# Editing a nanobody against a DUF4160 protein

The target was a DUF4160 domain-containing protein from an Acidobacteriota bacterium.

Target sequence: MPTVLRQAAFDFMVYTHDHLPAHVHIWKGGNELIVNLGDDAASAAVRENNGMSRAEAKRAWQIVVAQRDFLLEEWRSIHGNEEA

Starting nanobody: QVQLVESGGGLVQAGGSLRLSCAASRSISGILFLGWYRQAPGKQRELVADISEKGNTYYADSVKGRFTIARDNAKNTAYLQMNSLKPEDTAVYYCNALLGFGSLEDLWGQGTQVTVSS

In silico complex, binder last:
Amino acid sequence: MPTVLRQAAFDFMVYTHDHLPAHVHIWKGGNELIVNLGDDAASAAVRENNGMSRAEAKRAWQIVVAQRDFLLEEWRSIHGNEEA
Amino acid sequence: QVQLVESGGGLVQAGGSLRLSCAASRSISGILFLGWYRQAPGKQRELVADISEKGNTYYADSVKGRFTIARDNAKNTAYLQMNSLKPEDTAVYYCNALLGFGSLEDLWGQGTQVTVSS
């Protein structure tokens, strides 16, 4: 599995088949949150919530914001040709 | 700016019912959760009930079976039906919307007083 970060029992994944805009899939307990990383931290946004609770979504979001630059680096490492 | 406007509070006898409404002042896409918190004097604000954009509901144990939340996305409105009210339900009830963009910001209503007399 293309997990790029594990934190607080969430798996943060960047799939090799995903396309722009840059985003991350966050998994916990069979539930998924998808977050667009945005052009800057202020434009990051939840794309889809597939079953996470309010508390889970907020916690996953906090981690994405704190790790946004790292997650973008991982996206670019996997999908660099798509930004060109 | 978007504001949440609450209505439906008031004074009611124990065992009675109230229905709270919360309407957004204009349409907002991307509301992940819409719901109510409550705060009694000297206590922390607590989540009472919320409902996700896909209709999944949460209820605090203290209100489960007595309160029902519903969401009308077309009207940007949530409703909290409160049945079998008890004096311990007395609090200011705040509507809340959790937005899924920016800082994942909470929007808060002004609060509506619910008072349950014995």
């Amino acid at each position: 599995m293309p997990t790029v970060l594990r934190q607080a029992a969430f798996d943060f994944m960047v799939y090799t088949h995903d396309h722009l805009p840059a985003h991350v899939h966050i998994w916990k307990g069979g539930n998924e949150l998808i977050v667009n990383l945005g052009d800057d931290a202020a434009s990051a946004a939840v794309r889809e919530n597939n079953g996470m609770s309010r508390a889970e979504a907020k916690r996953a979001w906090q981690i994405v914001v704190a790790q946004r630059d790292f997650l973008l680096e991982e996206w670019r490492s996997i999908h660099g040709n798509e930004e060109a | 700016q978007v504001q949440l406007v609450e209505s439906g509070g008031g004074l009611v006898q124990a065992g009675g019912s109230l229905r709270l409404s919360c309407a957004a002042s204009r349409s907002i896409s991307g509301i992940l959760f819409l719901g109510w918190y409550r705060q009694a004097p000297g206590k922390q604000r607590e989540l009472v009930a919320d409902i996700s954009e896909k209709g999944n509901t949460y209820y605090a144990d203290s209100v489960k079976g007595r309160f029902t939340i519903a969401r009308d996305n077309a009207k940007n409105t949530a409703y909290l039906q409160m049945n079998s009210l008890k004096p311990e339900d007395t609090a200011v009830y705040y509507c809340n919307a959790l937005l899924g963009f920016g800082s994942l910001e909470d929007l808060w209503g002004q609060g509506t007083q619910v008072t349950v007399s014995s």

The target's site ran from a strand carrying V46 and E48, through a loop, into a helix bearing R54, K58 and W61. The starting binder's CDR3 paired with the target backbone at A44 and V46, while binder F33, D50, N96, L98 and D106 surrounded target R54. All structures and binding effects described here were computed, and none was measured. Residues are numbered sequentially along each chain.

## Design 1: S103→Q

S103→Q in CDR3 left predicted binding essentially unchanged. Serine and glutamine both only grazed target W61, so the longer side chain added little. The starting nanobody remained the parent, the best design so far.

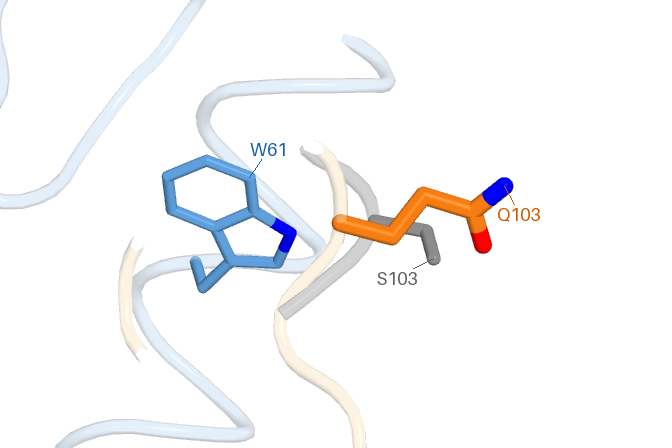
S103→Q near target W61, with the old side chain gray, the new one orange and the target blue. Each close-up shows one of several predicted models, with close polar atoms joined by dashes; the text goes by what most predictions agree on, which may be fewer bonds.

## Design 2: G55→L/L99→R/G100→N/S103→G

With G55→L/L99→R/G100→N/S103→G, the modelled interface improved, and this design became the parent. Binder G100 had paired backbone to backbone with target V46; asparagine hydrogen-bonded to that backbone and also packed against the valine. Binder positions 55 and 99 made no lasting contact before or after, and G103 only brushed target A44 and W61.

The added packing may have helped, although no edit was isolated. The gain came despite binder L32 losing its packing on target V46, and binder D50 its salt bridge to target R54.

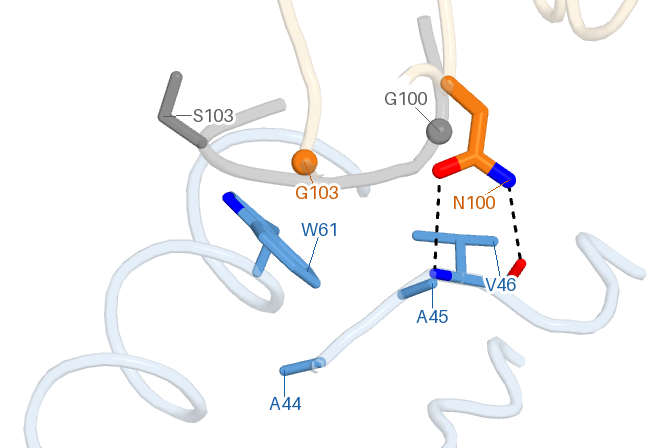
G100→N and S103→G with target A44, A45, V46 and W61.

## Design 3: F33→W/G102→R/L104→V/D106→T

F33→W/G102→R/L104→V/D106→T was predicted to weaken binding severely, and no reliable pose emerged. In the parent, F33 lay against target S53 and R54, L104 covered target V46 and W61, and D106 paired with target R54 and K58. Crowding, reduced hydrophobic packing or lost charge could each have contributed.

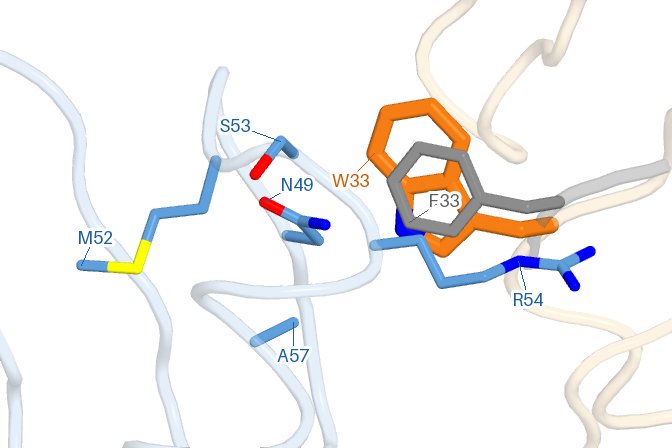
F33→W among target N49, M52, S53, R54 and A57.

## Design 4: F33→L/D50→N/K54→E/N96→W

The predicted effect of F33→L/D50→N/K54→E/N96→W was strongly negative, leaving the binder's placement uncertain. Binder K54 had formed a salt bridge with target E48, which glutamate would probably repel. Tryptophan also replaced the small amide through which binder N96 had hydrogen-bonded to target R54.

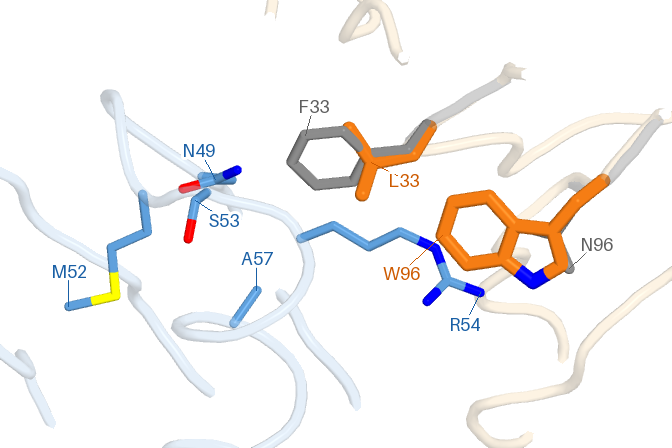
F33→L and N96→W laid onto the parent's pose, near target S53, R54 and A57.

## Design 5: L32→V

L32→V in CDR1 was predicted to impair binding greatly. The variant could not be placed reliably, although binder L32 had only skimmed target V46 in the parent. The contacts did not explain so large a loss.

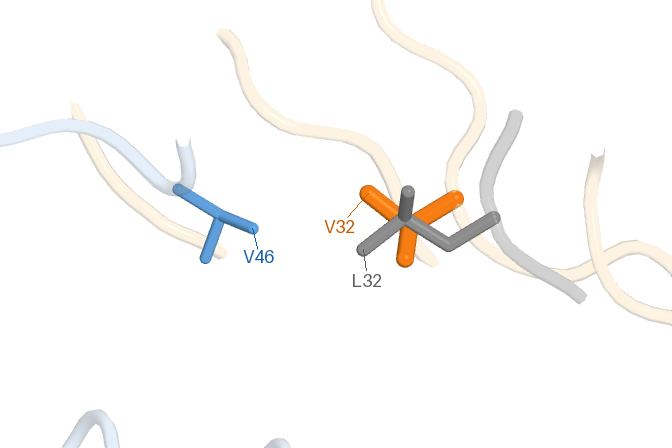
L32→V beside target V46.

## Design 6: F33→L

With F33→L alone, the modelled interface deteriorated. Leucine kept the packing on target R54 but exchanged S53 for V46 and N49 as the pose shifted. Binder L32 gained packing and D50 regained its salt bridge, but binder K54 lost its bonds to target E48, N49 and N50. The ring may have held the binder in a position that allowed those bonds.

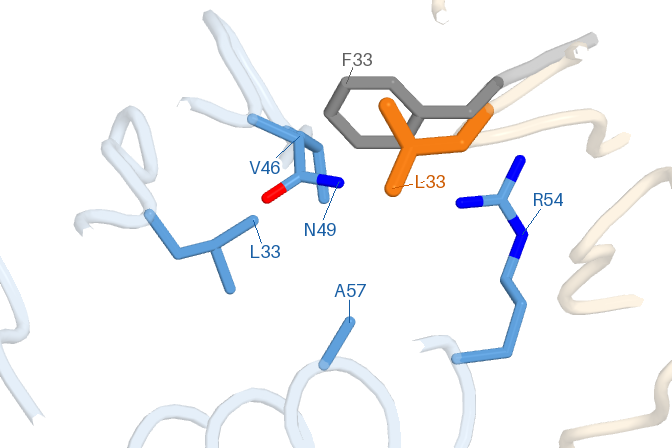
F33→L with the parent laid onto the new pose, near target V46, N49 and R54.

## Design 7: L32→I/D50→P/N56→Q/L98→I

L32→I/D50→P/N56→Q/L98→I had a large negative predicted effect and yielded no dependable pose. Binder L98 had rested against target R54 and K58, where isoleucine's different branching might fit poorly. Proline could also have distorted CDR2, but these causes could not be separated.

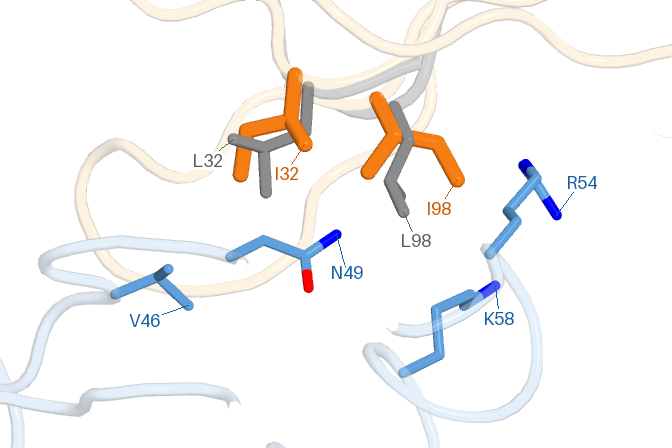
L98→I and L32→I laid onto the parent's pose, with target V46, N49, R54 and K58.

## Design 8: F33→Y

F33→Y was predicted to weaken binding sharply. Tyrosine nevertheless retained the packing on target S53 and R54 and added hydrogen bonds to target N49 and the M52 backbone. These contacts did not account for the loss; possibly, burying the hydroxyl cost more than its bonds returned.

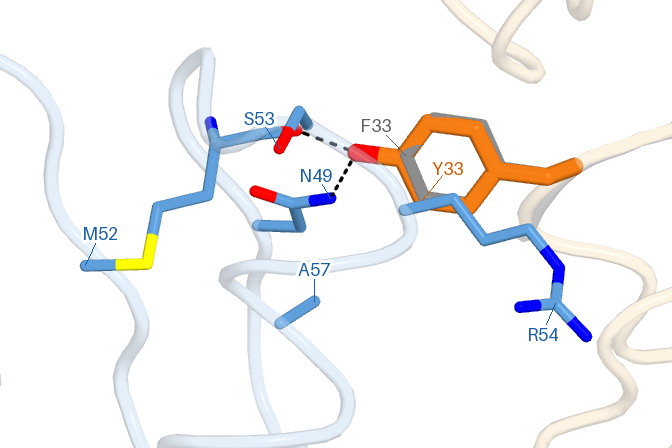
F33→Y with target N49, M52, S53, R54 and A57.

## Design 9: N100→Y/G103→Q/L104→I/D106→E

The modelled interface deteriorated markedly with N100→Y/G103→Q/L104→I/D106→E. Binder Y100 packed broadly across target V46, A57, K58 and W61, and I104 traded target V46 for K58. However, E106 lacked aspartate's salt bridges to target R54 and K58, and binder L98 lost its packing on K58. Those losses may have outweighed the new packing and a restored salt bridge from binder D50.

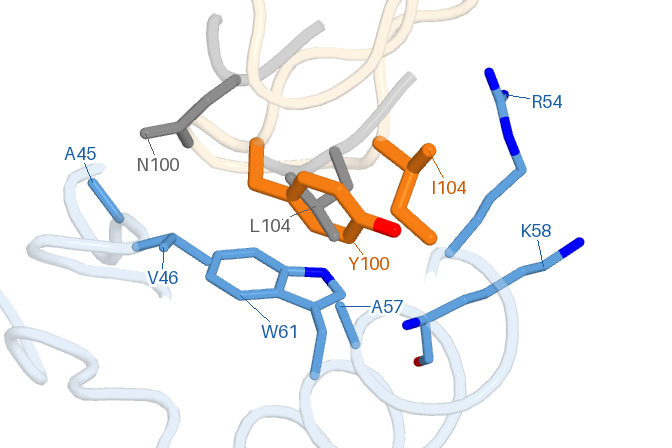
N100→Y and L104→I with target V46, A57, K58 and W61.

## Design 10: K54→L

K54→L in CDR2 was predicted to impair binding severely, with no trustworthy pose. Lysine had formed a salt bridge with target E48 and hydrogen bonds with target N50 and the N49 backbone. Leucine's side chain can do neither, which probably explained the result.

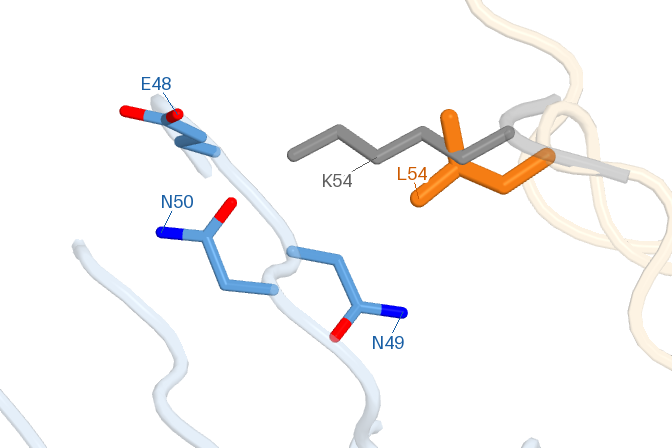
K54→L beside target E48, N49 and N50.

## Design 11: L98→D

For L98→D in CDR3, the predicted effect was strongly negative and the pose unresolved. Leucine had packed against target R54 and K58. An acid might seem to suit those basic residues, but their side chains have long nonpolar stems, and this position apparently needed hydrophobic contact.

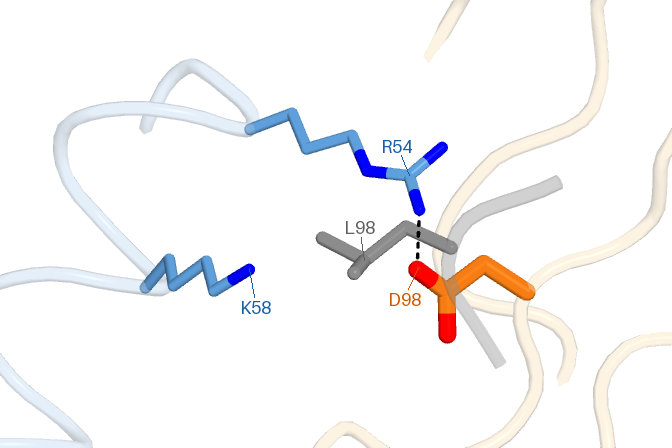
L98→D beside target R54 and K58.

## Design 12: S52→T/N56→K/D106→V

S52→T/N56→K/D106→V was predicted to strengthen binding and became the parent. In CDR2, K56 packed on target G51 and hydrogen-bonded to its backbone, where asparagine had hardly reached. Binder T52 gained light contact with target N49 and M52, while V106 gave up the salt bridges to target R54 and K58.

Elsewhere, binder D50 regained its bridge to target R54 and binder L32 and F33 gained packing, although framework Y37 lost its hold on that arginine. The CDR2 edits plausibly offset the lost charge.

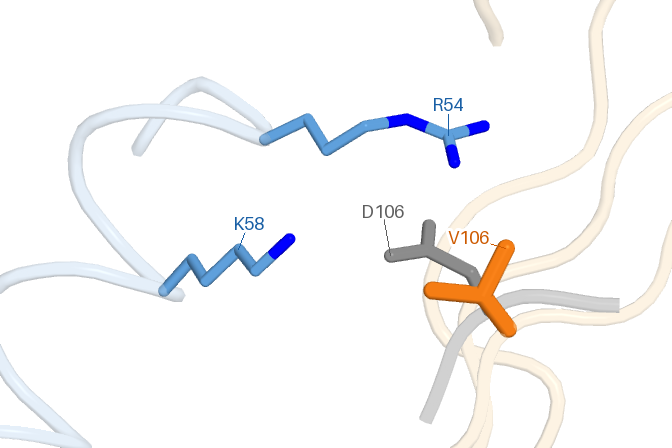
D106→V beside target R54 and K58.

## Design 13: K56→Q/R99→Y/N100→H/G103→T

K56→Q/R99→Y/N100→H/G103→T was predicted to weaken binding greatly, and no credible pose remained. The edits replaced binder K56 and N100, which had bonded to the target backbone at G51 and V46, respectively. Disturbing either could have mattered, as could losing glycine's flexibility in CDR3.

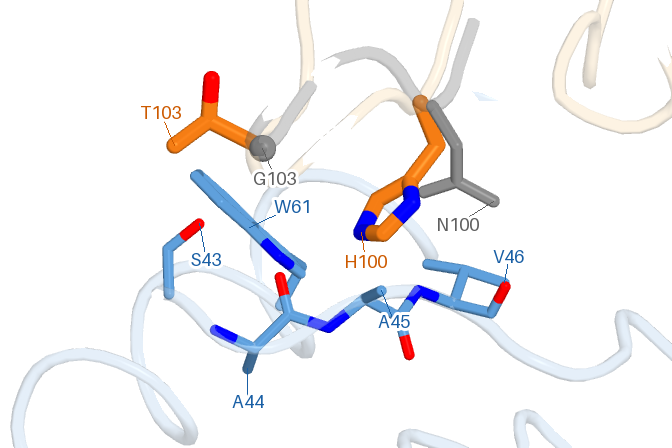
N100→H and G103→T laid onto the parent's pose, near target A44, V46 and W61.

## Design 14: F33→L/D50→G/K54→R/G103→L

With F33→L/D50→G/K54→R/G103→L, the modelled interface deteriorated badly and its geometry became uncertain. F33→L had already been unfavorable alone, and glycine removed an acid paired with target R54. Arginine preserved the charge at binder position 54, but its own effect could not be read.

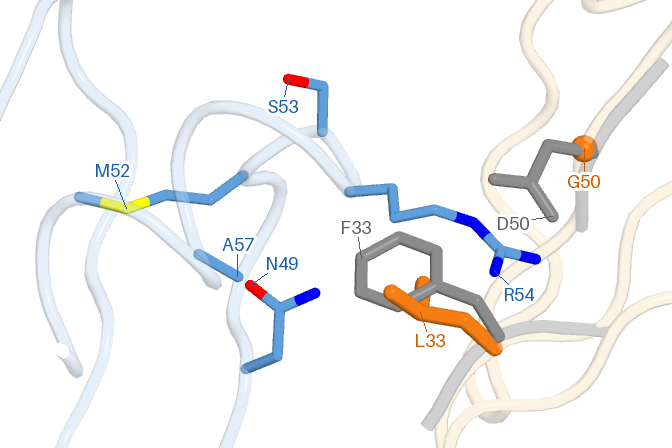
F33→L and D50→G laid onto the parent's pose, near target S53, R54 and A57.

## Design 15: L34→K/D50→W/T52→I/K56→F

The predicted effect of L34→K/D50→W/T52→I/K56→F was heavily negative, without a reliable pose. The edits added a positive charge near target R54 and swapped its partner, binder D50, for a bulky ring, suggesting repulsion and crowding. Binder K56's bond to target G51 may also have been lost.

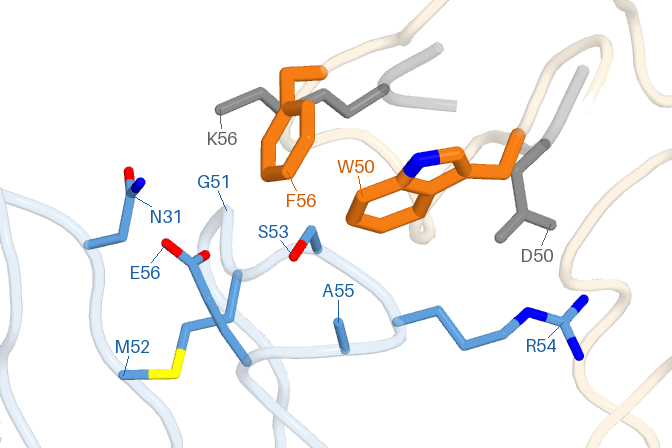
D50→W and K56→F laid onto the parent's pose, near target G51, S53 and R54.

## Design 16: V106→D

V106→D was predicted to improve binding and was carried forward. Valine had only brushed target K58, whereas aspartate restored salt bridges to both target R54 and K58. This isolated reversal suggested that design 12 had gained through its CDR2 edits, despite D106→V.

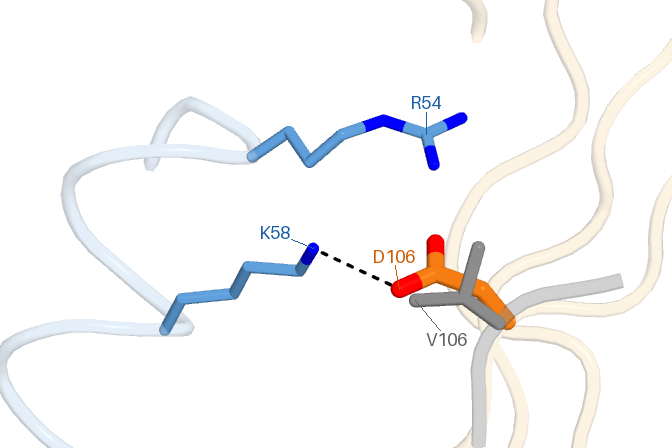
V106→D beside target R54 and K58.

## Design 17: K54→N

K54→N was predicted to weaken binding. Asparagine made no lasting contact where lysine had engaged target E48 and N50, and binder Y58 also lost contacts along the target's G51–S53 loop. Polarity alone seemed insufficient without lysine's reach and charge.

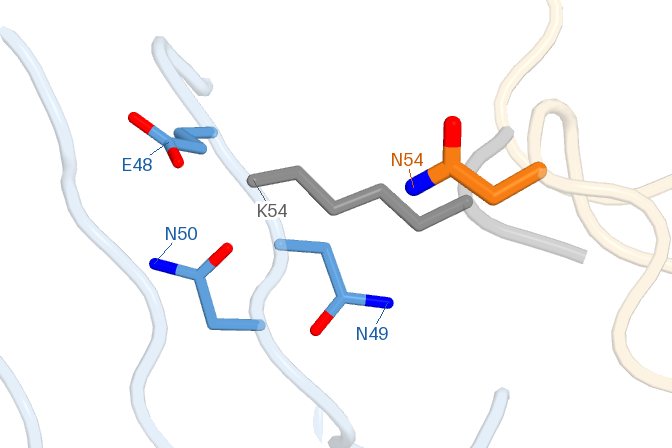
K54→N beside target E48, N49 and N50.

## The final design: S52→T/G55→L/N56→K/L99→R/G100→N/S103→G

Design 16 was the best overall, with a confidently modelled interface and predicted binding far better than at the start.

Final sequence: QVQLVESGGGLVQAGGSLRLSCAASRSISGILFLGWYRQAPGKQRELVADITEKLKTYYADSVKGRFTIARDNAKNTAYLQMNSLKPEDTAVYYCNALRNFGGLEDLWGQGTQVTVSS

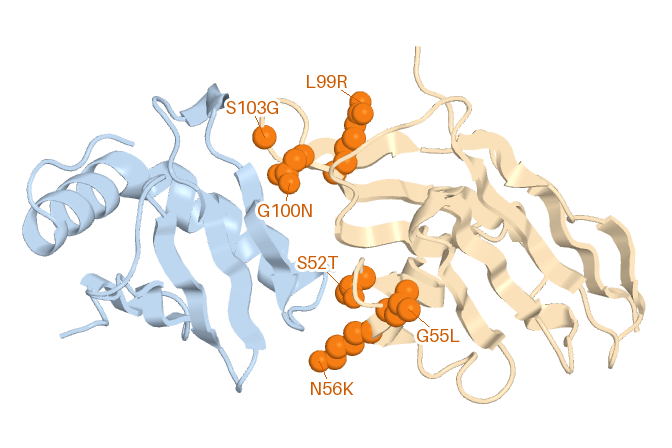
The final complex, with the target pale blue, the binder pale orange and side chains that differ from the start as orange spheres.

## What this target wants from a binder

Around target R54 and K58, the predictions favored both charge pairing and nonpolar packing: aspartates at binder positions 50 and 106, a hydrogen-bonding N96, and hydrophobic F33 and L98, supported by framework Y37.

In CDR2, they favored a long, positive K54 reaching target E48 and N50, with binder K56 and Y58 bonding to the backbone of the target's G51–S53 loop. Binder L32, N100 and L104 covered target V46, and L104 also reached target W61. Binder K56 and N100 arrived alongside other edits, so their individual value remained uncertain.

The predictions disfavored valine at binder position 32, leucine or tyrosine at 33, leucine or asparagine at 54, aspartate at 98 and valine at 106. Even conservative edits could be costly, and extra contacts did not guarantee better predicted binding.